Designing a small helical binder for an acidic face of a PepSY domain

A surface crowded with carboxylates is an awkward thing to bind. Its charges attract arginine and lysine, but water already solvates them well, so a binder must repay the cost of displacing that water with well-placed salt bridges, hydrogen bonds and packing. This was the problem posed by a PepSY domain-containing protein from Limosilactobacillus, whose binding site lay largely on strands rich in glutamate.

Target sequence: MTKKSFKKQAIHLFAVTVLTTSSLGGVVLATTPIASAATVSQSKIKIDEKTAVQKFNKQFKNVKIDEIQLETKGNKFVYEISGSDNQKEYSADVNAKSGKVTNAHSEPANNGEQKNHLNLDKLISRKKANQIAEKAAKKGQGQSWTLENENGTPVWEVEVVNGKKSTEVKINAQSKKVLNVEQDN

The starting design was a 64-residue minibinder with three helices: MRFTEMLYRYIPTLPSSRVRRKGKRILRKMLRKNGGRDLSAEEARKFMEKLAAVRAEEERRMRQ

Predicted structure:
């Protein structure tokens, strides 16, 4: 890890791009349709976060959950789940409609870090966090939900989208208390 | 120049998985706000500031 990251990382970025973007025409952001979607209907979320964790744990047995994110990818919703054991960190995506697990991978865990794993049974649901966040934002629809511990406290962070405006709402996942509301203009 | 493309290529080179996840999330949020257009230089600078904060937090967590 170096402080001189811009120039050195720019060189690394070019090298990685050449090797990994042989089909670059399809990944150039100027040619993708992802720029046009305003919001995606939450009715496309067929699998709740508990079910998504069950699918993740079929892929990674005996792995405890550290973070759950649900967000749009194109016109779909996809969970991104991260977990760990004493040796490795694990990640995978779970399609919010089908439950299909993709992009499963792992890497060595950071030494010395103790993680406060999530226990969903003791926390409010995504749906409840969404209701609270939309009320706090006053207008718009939730489009992204992230659950993780922040300084030992389990927190839902919800992005509520109204047209081109978004509001980020942080909620204590145990007490339901709104911790922060920030409009991102 | 394509700031958005440069940042999508930069984030995977970061050593921490948590920093990579949060970096991608920051970038996706910025793109949703600006309608998916390429980031301006100012937006790219703001991304780097937010990412620096994430990296600093991760360094503190690793020393605990």
């Amino acid at each position: 890890m170096t402080k001189k990251s811009f120039k050195k990382q720019a060189i690394h970025l070019f090298a990685v791009t050449v090797l990994t973007t042989s089909s670059l025409g399809g990944v150039v952001l100027a040619t993708t349709p992802i720029a046009s979607a305003a919001t995606v209907s939450q009715s496309k979320i067929k699998i709740d976060e508990k079910t998504a964790v069950q699918k993740f744990n079929k892929q990674f047995k005996n792995v405890k959950i550290d973070e759950i994110q649900l967000e749009t990818k194109g016109n779909k919703f996809v969970y991104e789940i991260s977990g760990s054991d004493n040796q490795k960190e694990y990640s995978a995506d779970v399609n919010a409609k089908s439950g299909k697990v993709t992009n499963a991978h792992s890497e060595p865990a950071n030494n010395g870090e103790q993680k406060n794993h999530l226990n969903l049974d003791k926390l409010i649901s995504r749906k409840k966090a969404n209701q609270i966040a939309e009320k706090a934002a006053k207008k718009g629809q939730g489009q992204s939900w992230t659950l993780e511990n922040e300084n030992g406290t389990p927190v839902w962070e919800v992005e509520v989208v109204n047209g081109k405006k978004s509001t980020e709402v942080k909620i204590n996942a145990q007490s339901k208390k709104v911790l922060n509301v920030e409009q991102d203009n | 120049m394509r700031f958005t493309e440069m940042l999508y290529r930069y984030i995977p080179t970061l050593p921490s998985s948590r920093v990579r996840r949060k970096g991608k999330r920051i970038l996706r949020k910025m793109l949703r706000k600006n309608g998916g257009r390429d980031l301006s230089a100012e937006e790219a600078r703001k991304f780097m500031e937010k990412l620096a904060a994430v990296r600093a937090e991760e360094e503190r967590r690793m020393r605990q």

All structures and binding effects described here were predicted by computer, and none was measured in a laboratory.

At the start, the binder's second helix laid basic side chains across the target's strands. Binder R18 and K22 paired with target E148, R20 with E107, R21 and R25 with E67, R28 with E71 and E80, K29 with E157 and E168, R32 with E159, and K33 with D184. The third helix reached the target loop around N110 and E113. Each trial made one or more swaps in the best binder so far, called the parent sequence, and was compared with it.

Trial 1 combined S16V, G36N and E59D, and predicted affinity stayed about level. Binder positions 16 and 36 lay in loops, where the new valine grazed target N110 and the asparagine brushed target S36 instead of A35. Position 59, in the third helix, had no lasting contact with either side chain. In a shifted pose, binder R21 packed against target E67, while binder R61 lost its salt bridge to target E113. The swaps were not kept.

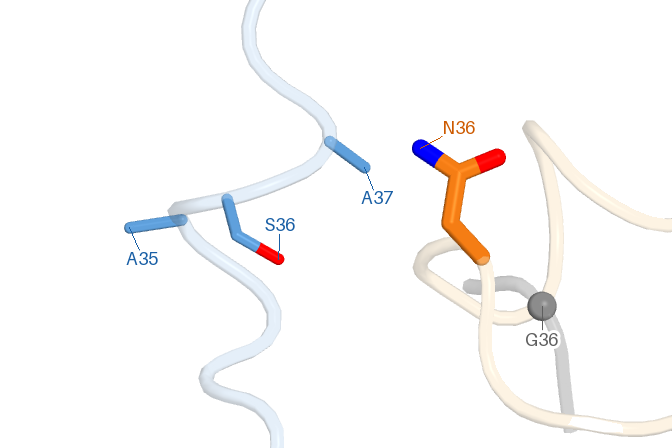
Binder swap G36N near target A35, S36 and A37, with the old side chain in gray, the new one in orange and target residues in blue. Each close-up shows one of several predicted models, with close polar atoms joined by dashes; the discussion ignores those that don't recur across predictions.

Trial 2 introduced S17I, R20N and K22E, which were predicted to destabilize the complex severely. No reliable binding pose emerged. In the parent sequence, these second-helix residues had all made polar contacts: S17 a hydrogen bond to target E89, R20 a salt bridge to target E107, and K22 another to target E148. Isoleucine has no hydroxyl, asparagine has no charge, and glutamate would be expected to repel the former partner, so any of them could have contributed.

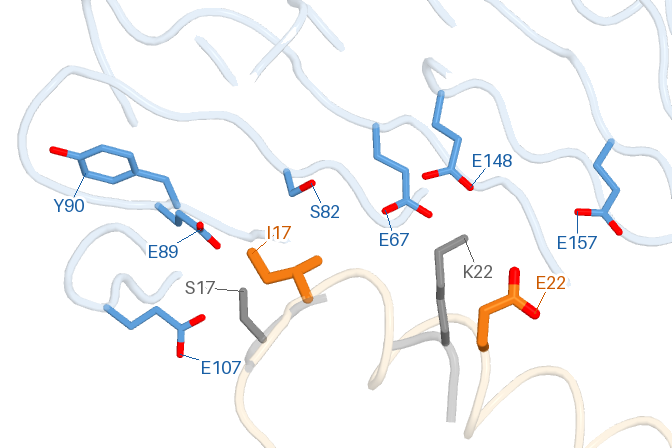
Binder swaps S17I and K22E, with target residues including E67, E89, E107 and E148.

With P15F in trial 3, computed binding went down. The proline, in the loop before the second helix, had only skimmed target E107, whereas phenylalanine packed against target F14. The pose moved, bringing binder I11 and L27 onto target T17 and L19, and binder R25 into a salt bridge with target E148. These gains do not explain the decline, though the aromatic ring may have favored a poorer placement against the target's hydrophobic N-terminal stretch.

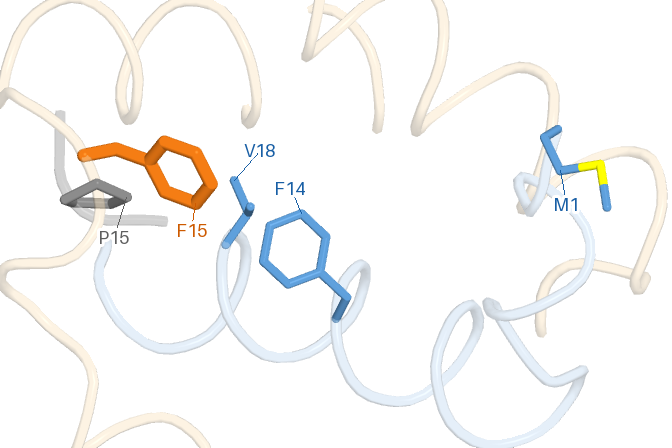
Binder swap P15F, with target M1, F14 and V18.

Trial 4 tested R55M, and the score hardly distinguished it from the parent sequence. This third-helix arginine had no persistent partner, and methionine made only glancing contact with target K7. Binder R21 stopped packing on target S82 as the pose adjusted. The charge at position 55 appeared dispensable, but the swap was not adopted.

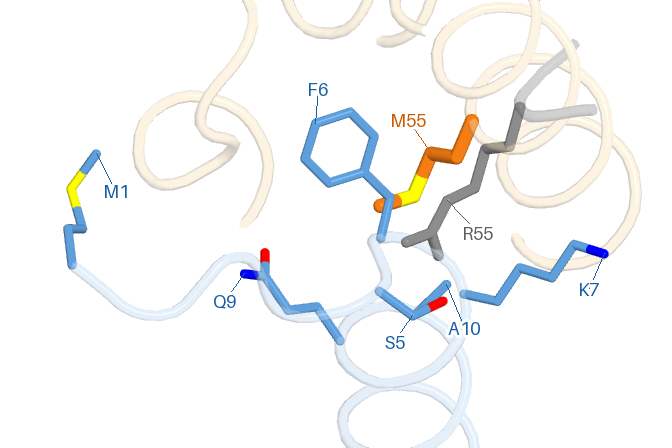
Binder swap R55M, with target residues including F6, K7 and Q9.

In trial 5, K24A raised predicted affinity. Neither lysine nor alanine at this second-helix position held a steady contact with the target. The pose changed, however: binder K22 gained a salt bridge to target E67, binder R61 exchanged its bridge to target E113 for a hydrogen bond to the backbone of N149, and binder M62 packed on target E113. Binder R21 lost its packing on target S82. Alanine favors helices, and removing an unpaired lysine may have eased repulsion among the binder's own positive charges. K24A entered the parent sequence.

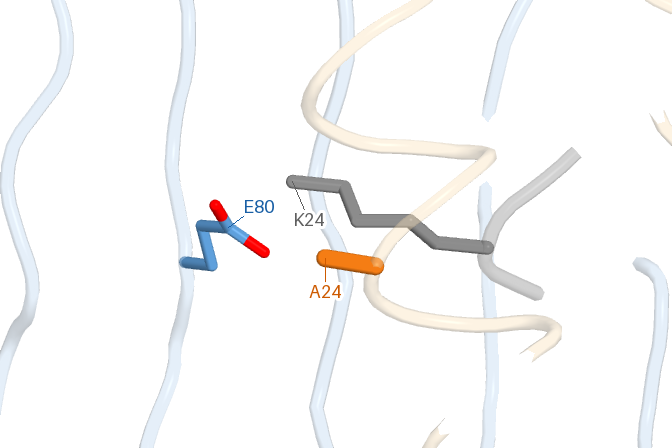
Binder swap K24A, with target E80.

Trial 6 made R21E, K29R and A52E together, and computed binding dropped steeply. The complex could no longer be modelled with confidence. Binder R21 had bridged to target E67, packed on E80 and hydrogen-bonded to S82. Binder K29 had packed on target E159 and paired with E168 and D184, while A52 in the third helix had no regular contact. Placing a glutamate among target carboxylates made R21E the likeliest cause, although the trial did not separate the swaps.

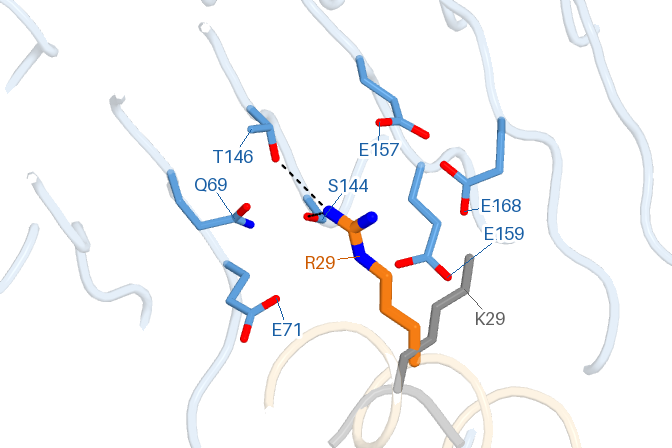
Binder swap K29R, with target residues including E157, E159 and E168.

Trial 7 brought L7F, L31H and K33V, with little change in predicted affinity. Binder positions 7 and 31, in the first and second helices, stayed out of the interface. Binder K33 had hydrogen-bonded to target S166 and held D184 through both its backbone and its charge, whereas valine merely brushed target K164. Compensation may have hidden that loss, since binder K29 took up target S166 and binder K50 took up target D184. The parent sequence stood.

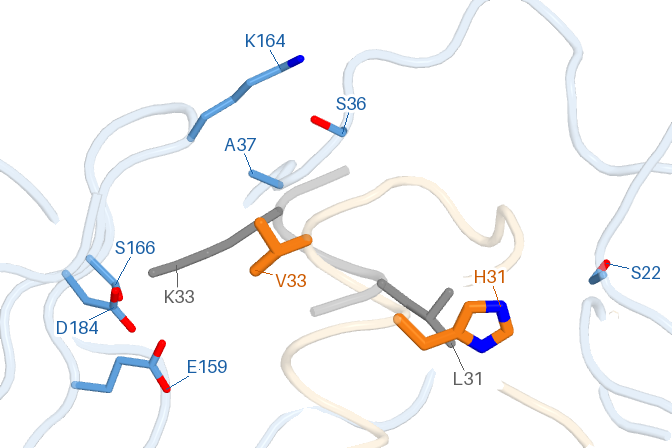
Binder swaps K33V and L31H, with target residues including K164, S166 and D184.

The M6F, R18Y and Q64Y variant of trial 8 was inferior by the score. Binder position 6 made no lasting contact either way, and the terminal tyrosine lost the glutamine's faint touch on target Q114. At position 18, a salt bridge to target E148 dwindled to a marginal contact, and binder R21 also lost its hydrogen bond to target S82. Those polar losses plausibly outweighed new packing by binder R28, K29 and K33 and the easing of a like-charge contact between binder E58 and target E113.

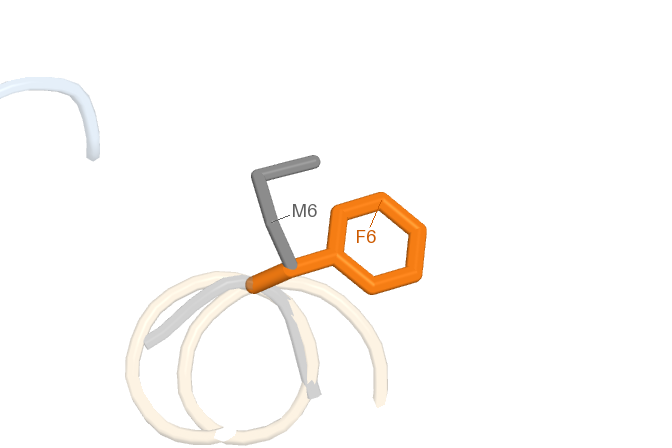
Binder swap M6F, with the old binder laid onto the new pose and no target residue near enough to draw.

Trial 9 joined Y8S, R25F and K33R, a set predicted to stabilize the complex. Binder S8, in the first helix, lightly touched target L29. Binder R25 had paired with target E67 and E80 and both hydrogen-bonded to and packed on Q69; phenylalanine instead lay against Q69, E71 and S144. Even polar side chains have carbon-rich stems on which a ring can rest, which may be why this acidic face accepted it.

Binder R33 left the lysine's partners, target S166 and D184, to pair with E159 and pack on V161. Binder R32 moved from target E159 to hydrogen-bond with the side chain and backbone of T72, and binder K50 picked up target D184. No single swap could be credited, and all three were carried forward.

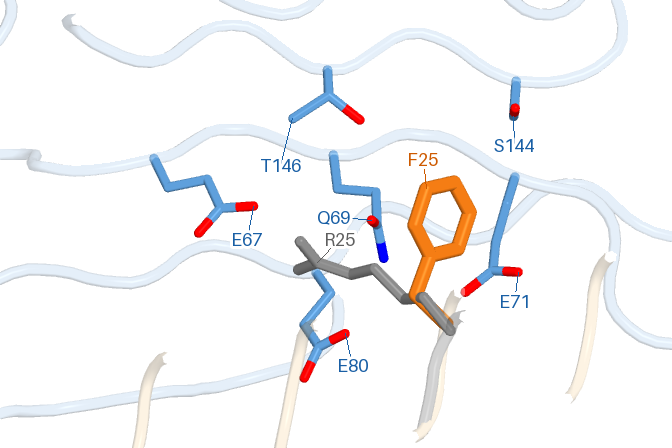
Binder swap R25F, with target residues including Q69, E71 and S144.

Trial 10 changed only R21L, and predicted affinity fell sharply. Arginine had supplied a salt bridge to target E67 and a hydrogen bond to S82, and leucine found no stable contact in their place. The disturbance reached the third helix, where binder R61 let go of target E148 and N149 for the backbone of Q114, and binder M62 came off target G112. Together with trial 6, this suggested that position 21 needed a long, positive hydrogen-bond donor.

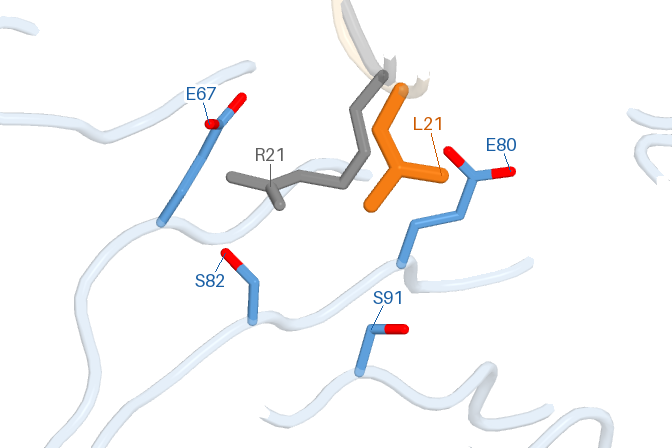
Binder swap R21L, with target E67, E80, S82 and S91.

For P12A in trial 11, computed binding was essentially unchanged. The first-helix proline had no steady partner, and alanine only grazed target V18 in a shifted pose. The swap was set aside.

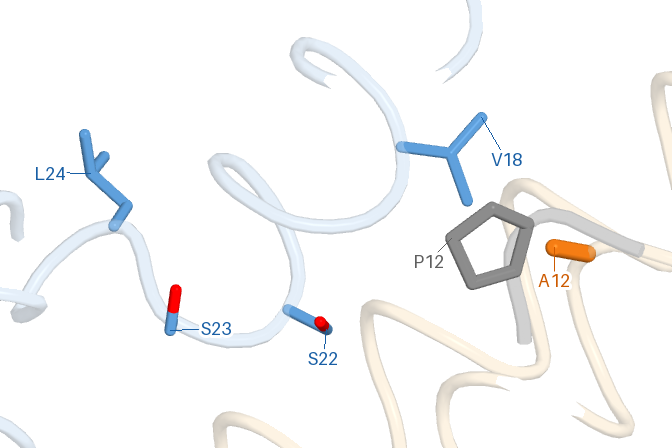
Binder swap P12A, with target V18, S22, S23 and L24.

Trial 12 applied M6E, S8Y and R20L, and the result was far inferior by the score. Binder E6 made no steady contact, and restoring tyrosine at position 8 removed the light touch on target L29. Binder L20 packed on target V18, giving up the arginine's salt bridge to E107. Binder S17 switched from target E89 to E107, while binder R21 lost target S82 and binder R32 lost the backbone of target T72. New contacts from binder I11 to target F14 and binder R21 to target E80 apparently did not compensate. As in trial 2, losing R20 accompanied a large decline, but other swaps came with it.

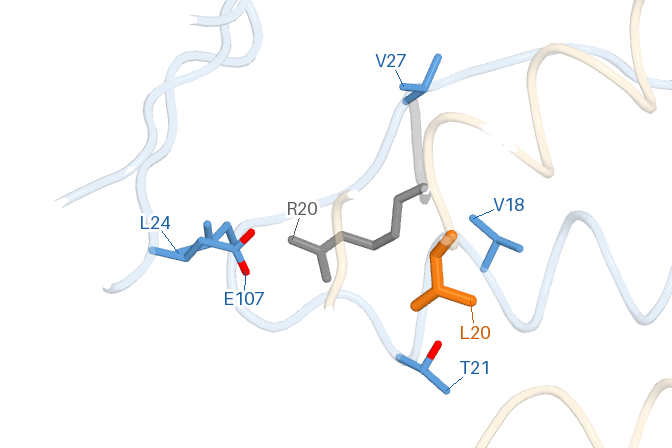
Binder swap R20L, with target residues including V18 and E107.

In trial 13, R28K was predicted to destabilize the complex greatly. Binder R28 had spanned target E71 and E80 and hydrogen-bonded to the backbone of target V28. Lysine retained only E71 of these and bonded to the backbone of target T72, a contact that binder R32 lost as it returned to target E159. Binder R33 gained packing on target D184, and binder M62 left target G112. Since the charge was conserved, the likely difference was shape: arginine's broad guanidinium group can engage several acceptors more readily than lysine's compact amine.

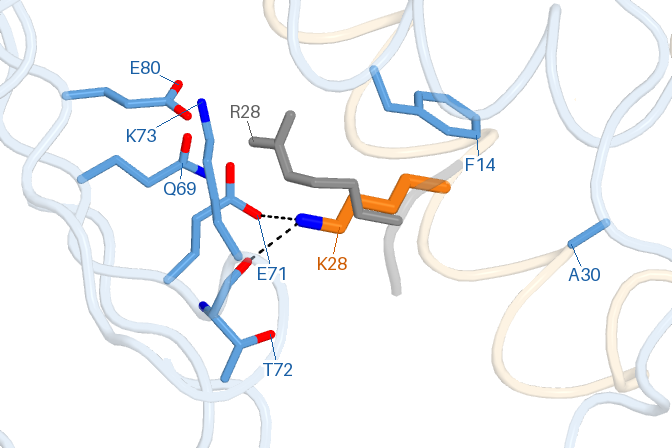
Binder swap R28K, with target residues including E71, T72, K73 and E80.

Trial 14 tried P15K, which left predicted affinity about where it was. Neither loop residue held onto the target, although binder R63 gained a backbone hydrogen bond to target G112. Proline itself therefore seemed unnecessary here, hinting that the decline in trial 3 came from adding phenylalanine. The lysine was not retained.

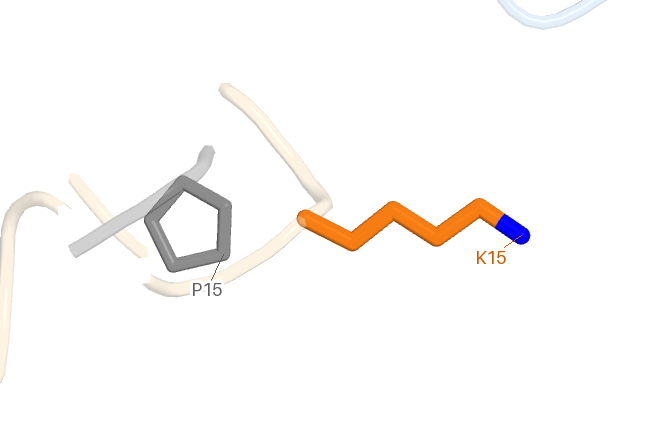
Binder swap P15K, with no target residue near enough to draw.

Trial 15 made S16A, and computed binding held roughly steady. This loop position lacked a lasting contact before and after, consistent with its tolerance of valine in trial 1. The parent sequence kept its serine.

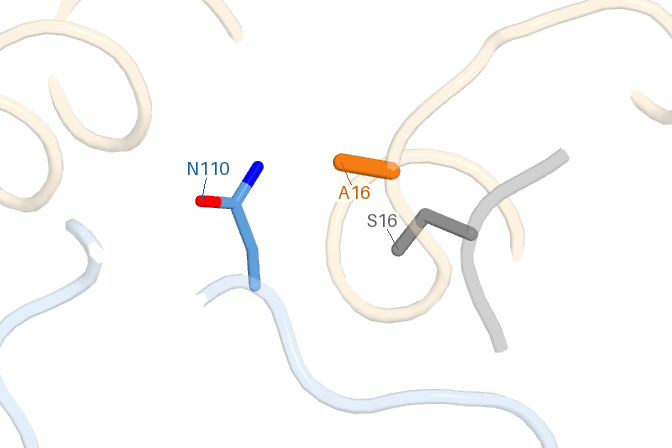
Binder swap S16A, with target N110.

Trial 16 combined P12A, R37Q and E58Q, giving a design superior by the score. Binder position 12 and loop position 37 had no steady contacts on either side of the change. In the third helix, binder E58 had sat close to the like charge of target E113, and glutamine replaced that repulsion with a hydrogen bond. Because P12A alone had been neutral, E58Q was the most plausible source of the gain, though R37Q could not be excluded. All three swaps joined the parent sequence.

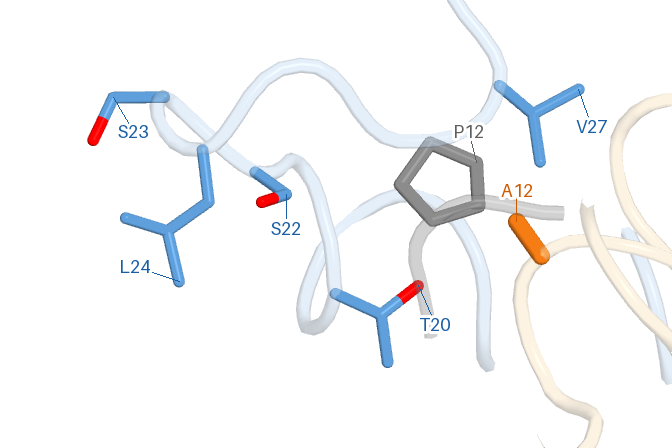
Binder swap P12A, with target residues including S22, S23 and L24.

With L7F, S17K and R18A in trial 17, predicted affinity plunged. No dependable pose was found. Binder L7 had been out of contact, and phenylalanine had been tolerated there in trial 7. Suspicion thus fell on losing the hydrogen bond from binder S17 to target E89, the salt bridge from binder R18 to target E148, or both. A new positive charge at position 17 did not make up for them.

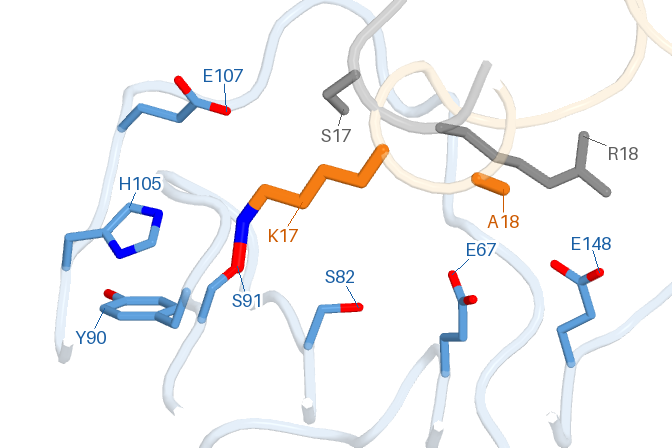
Binder swaps S17K and R18A, with target residues including S82, E107 and E148.

The best design overall came from trial 16 and carried Y8S, P12A, K24A, R25F, K33R, R37Q and E58Q. It was far superior to the starting design by the score, and its interface was predicted with confidence.

Final sequence: MRFTEMLSRYIATLPSSRVRRKGAFILRKMLRRNGGQDLSAEEARKFMEKLAAVRAEQERRMRQ

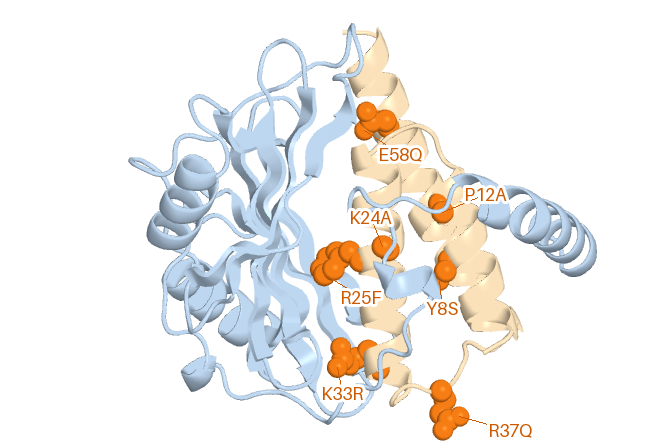
The final complex, with the target in pale blue, the binder in pale orange and side chains that differ from the start as orange spheres.

For this target, the predictions favored a second helix with positive charges in particular places. The firmest evidence supported binder arginines at position 21, against target E67 and S82, and position 28, against target E71 and E80. Grouped swaps also argued for keeping binder S17 at target E89, R18 and K22 at target E148, and R20 at target E107. Binder K29, R32 and R33 extended the row to target E168, E71 and E159, although position 33 was more forgiving.

The favored design also had a small residue at position 24, an aromatic ring at 25 over target Q69, E71 and S144, and a neutral amide at 58 beside target E113, with binder R61 and M62 holding nearby parts of the target. The predictions counted against acidic side chains facing target carboxylates, hydrophobic replacements for the anchoring arginines, lysine at position 28 and phenylalanine at position 15.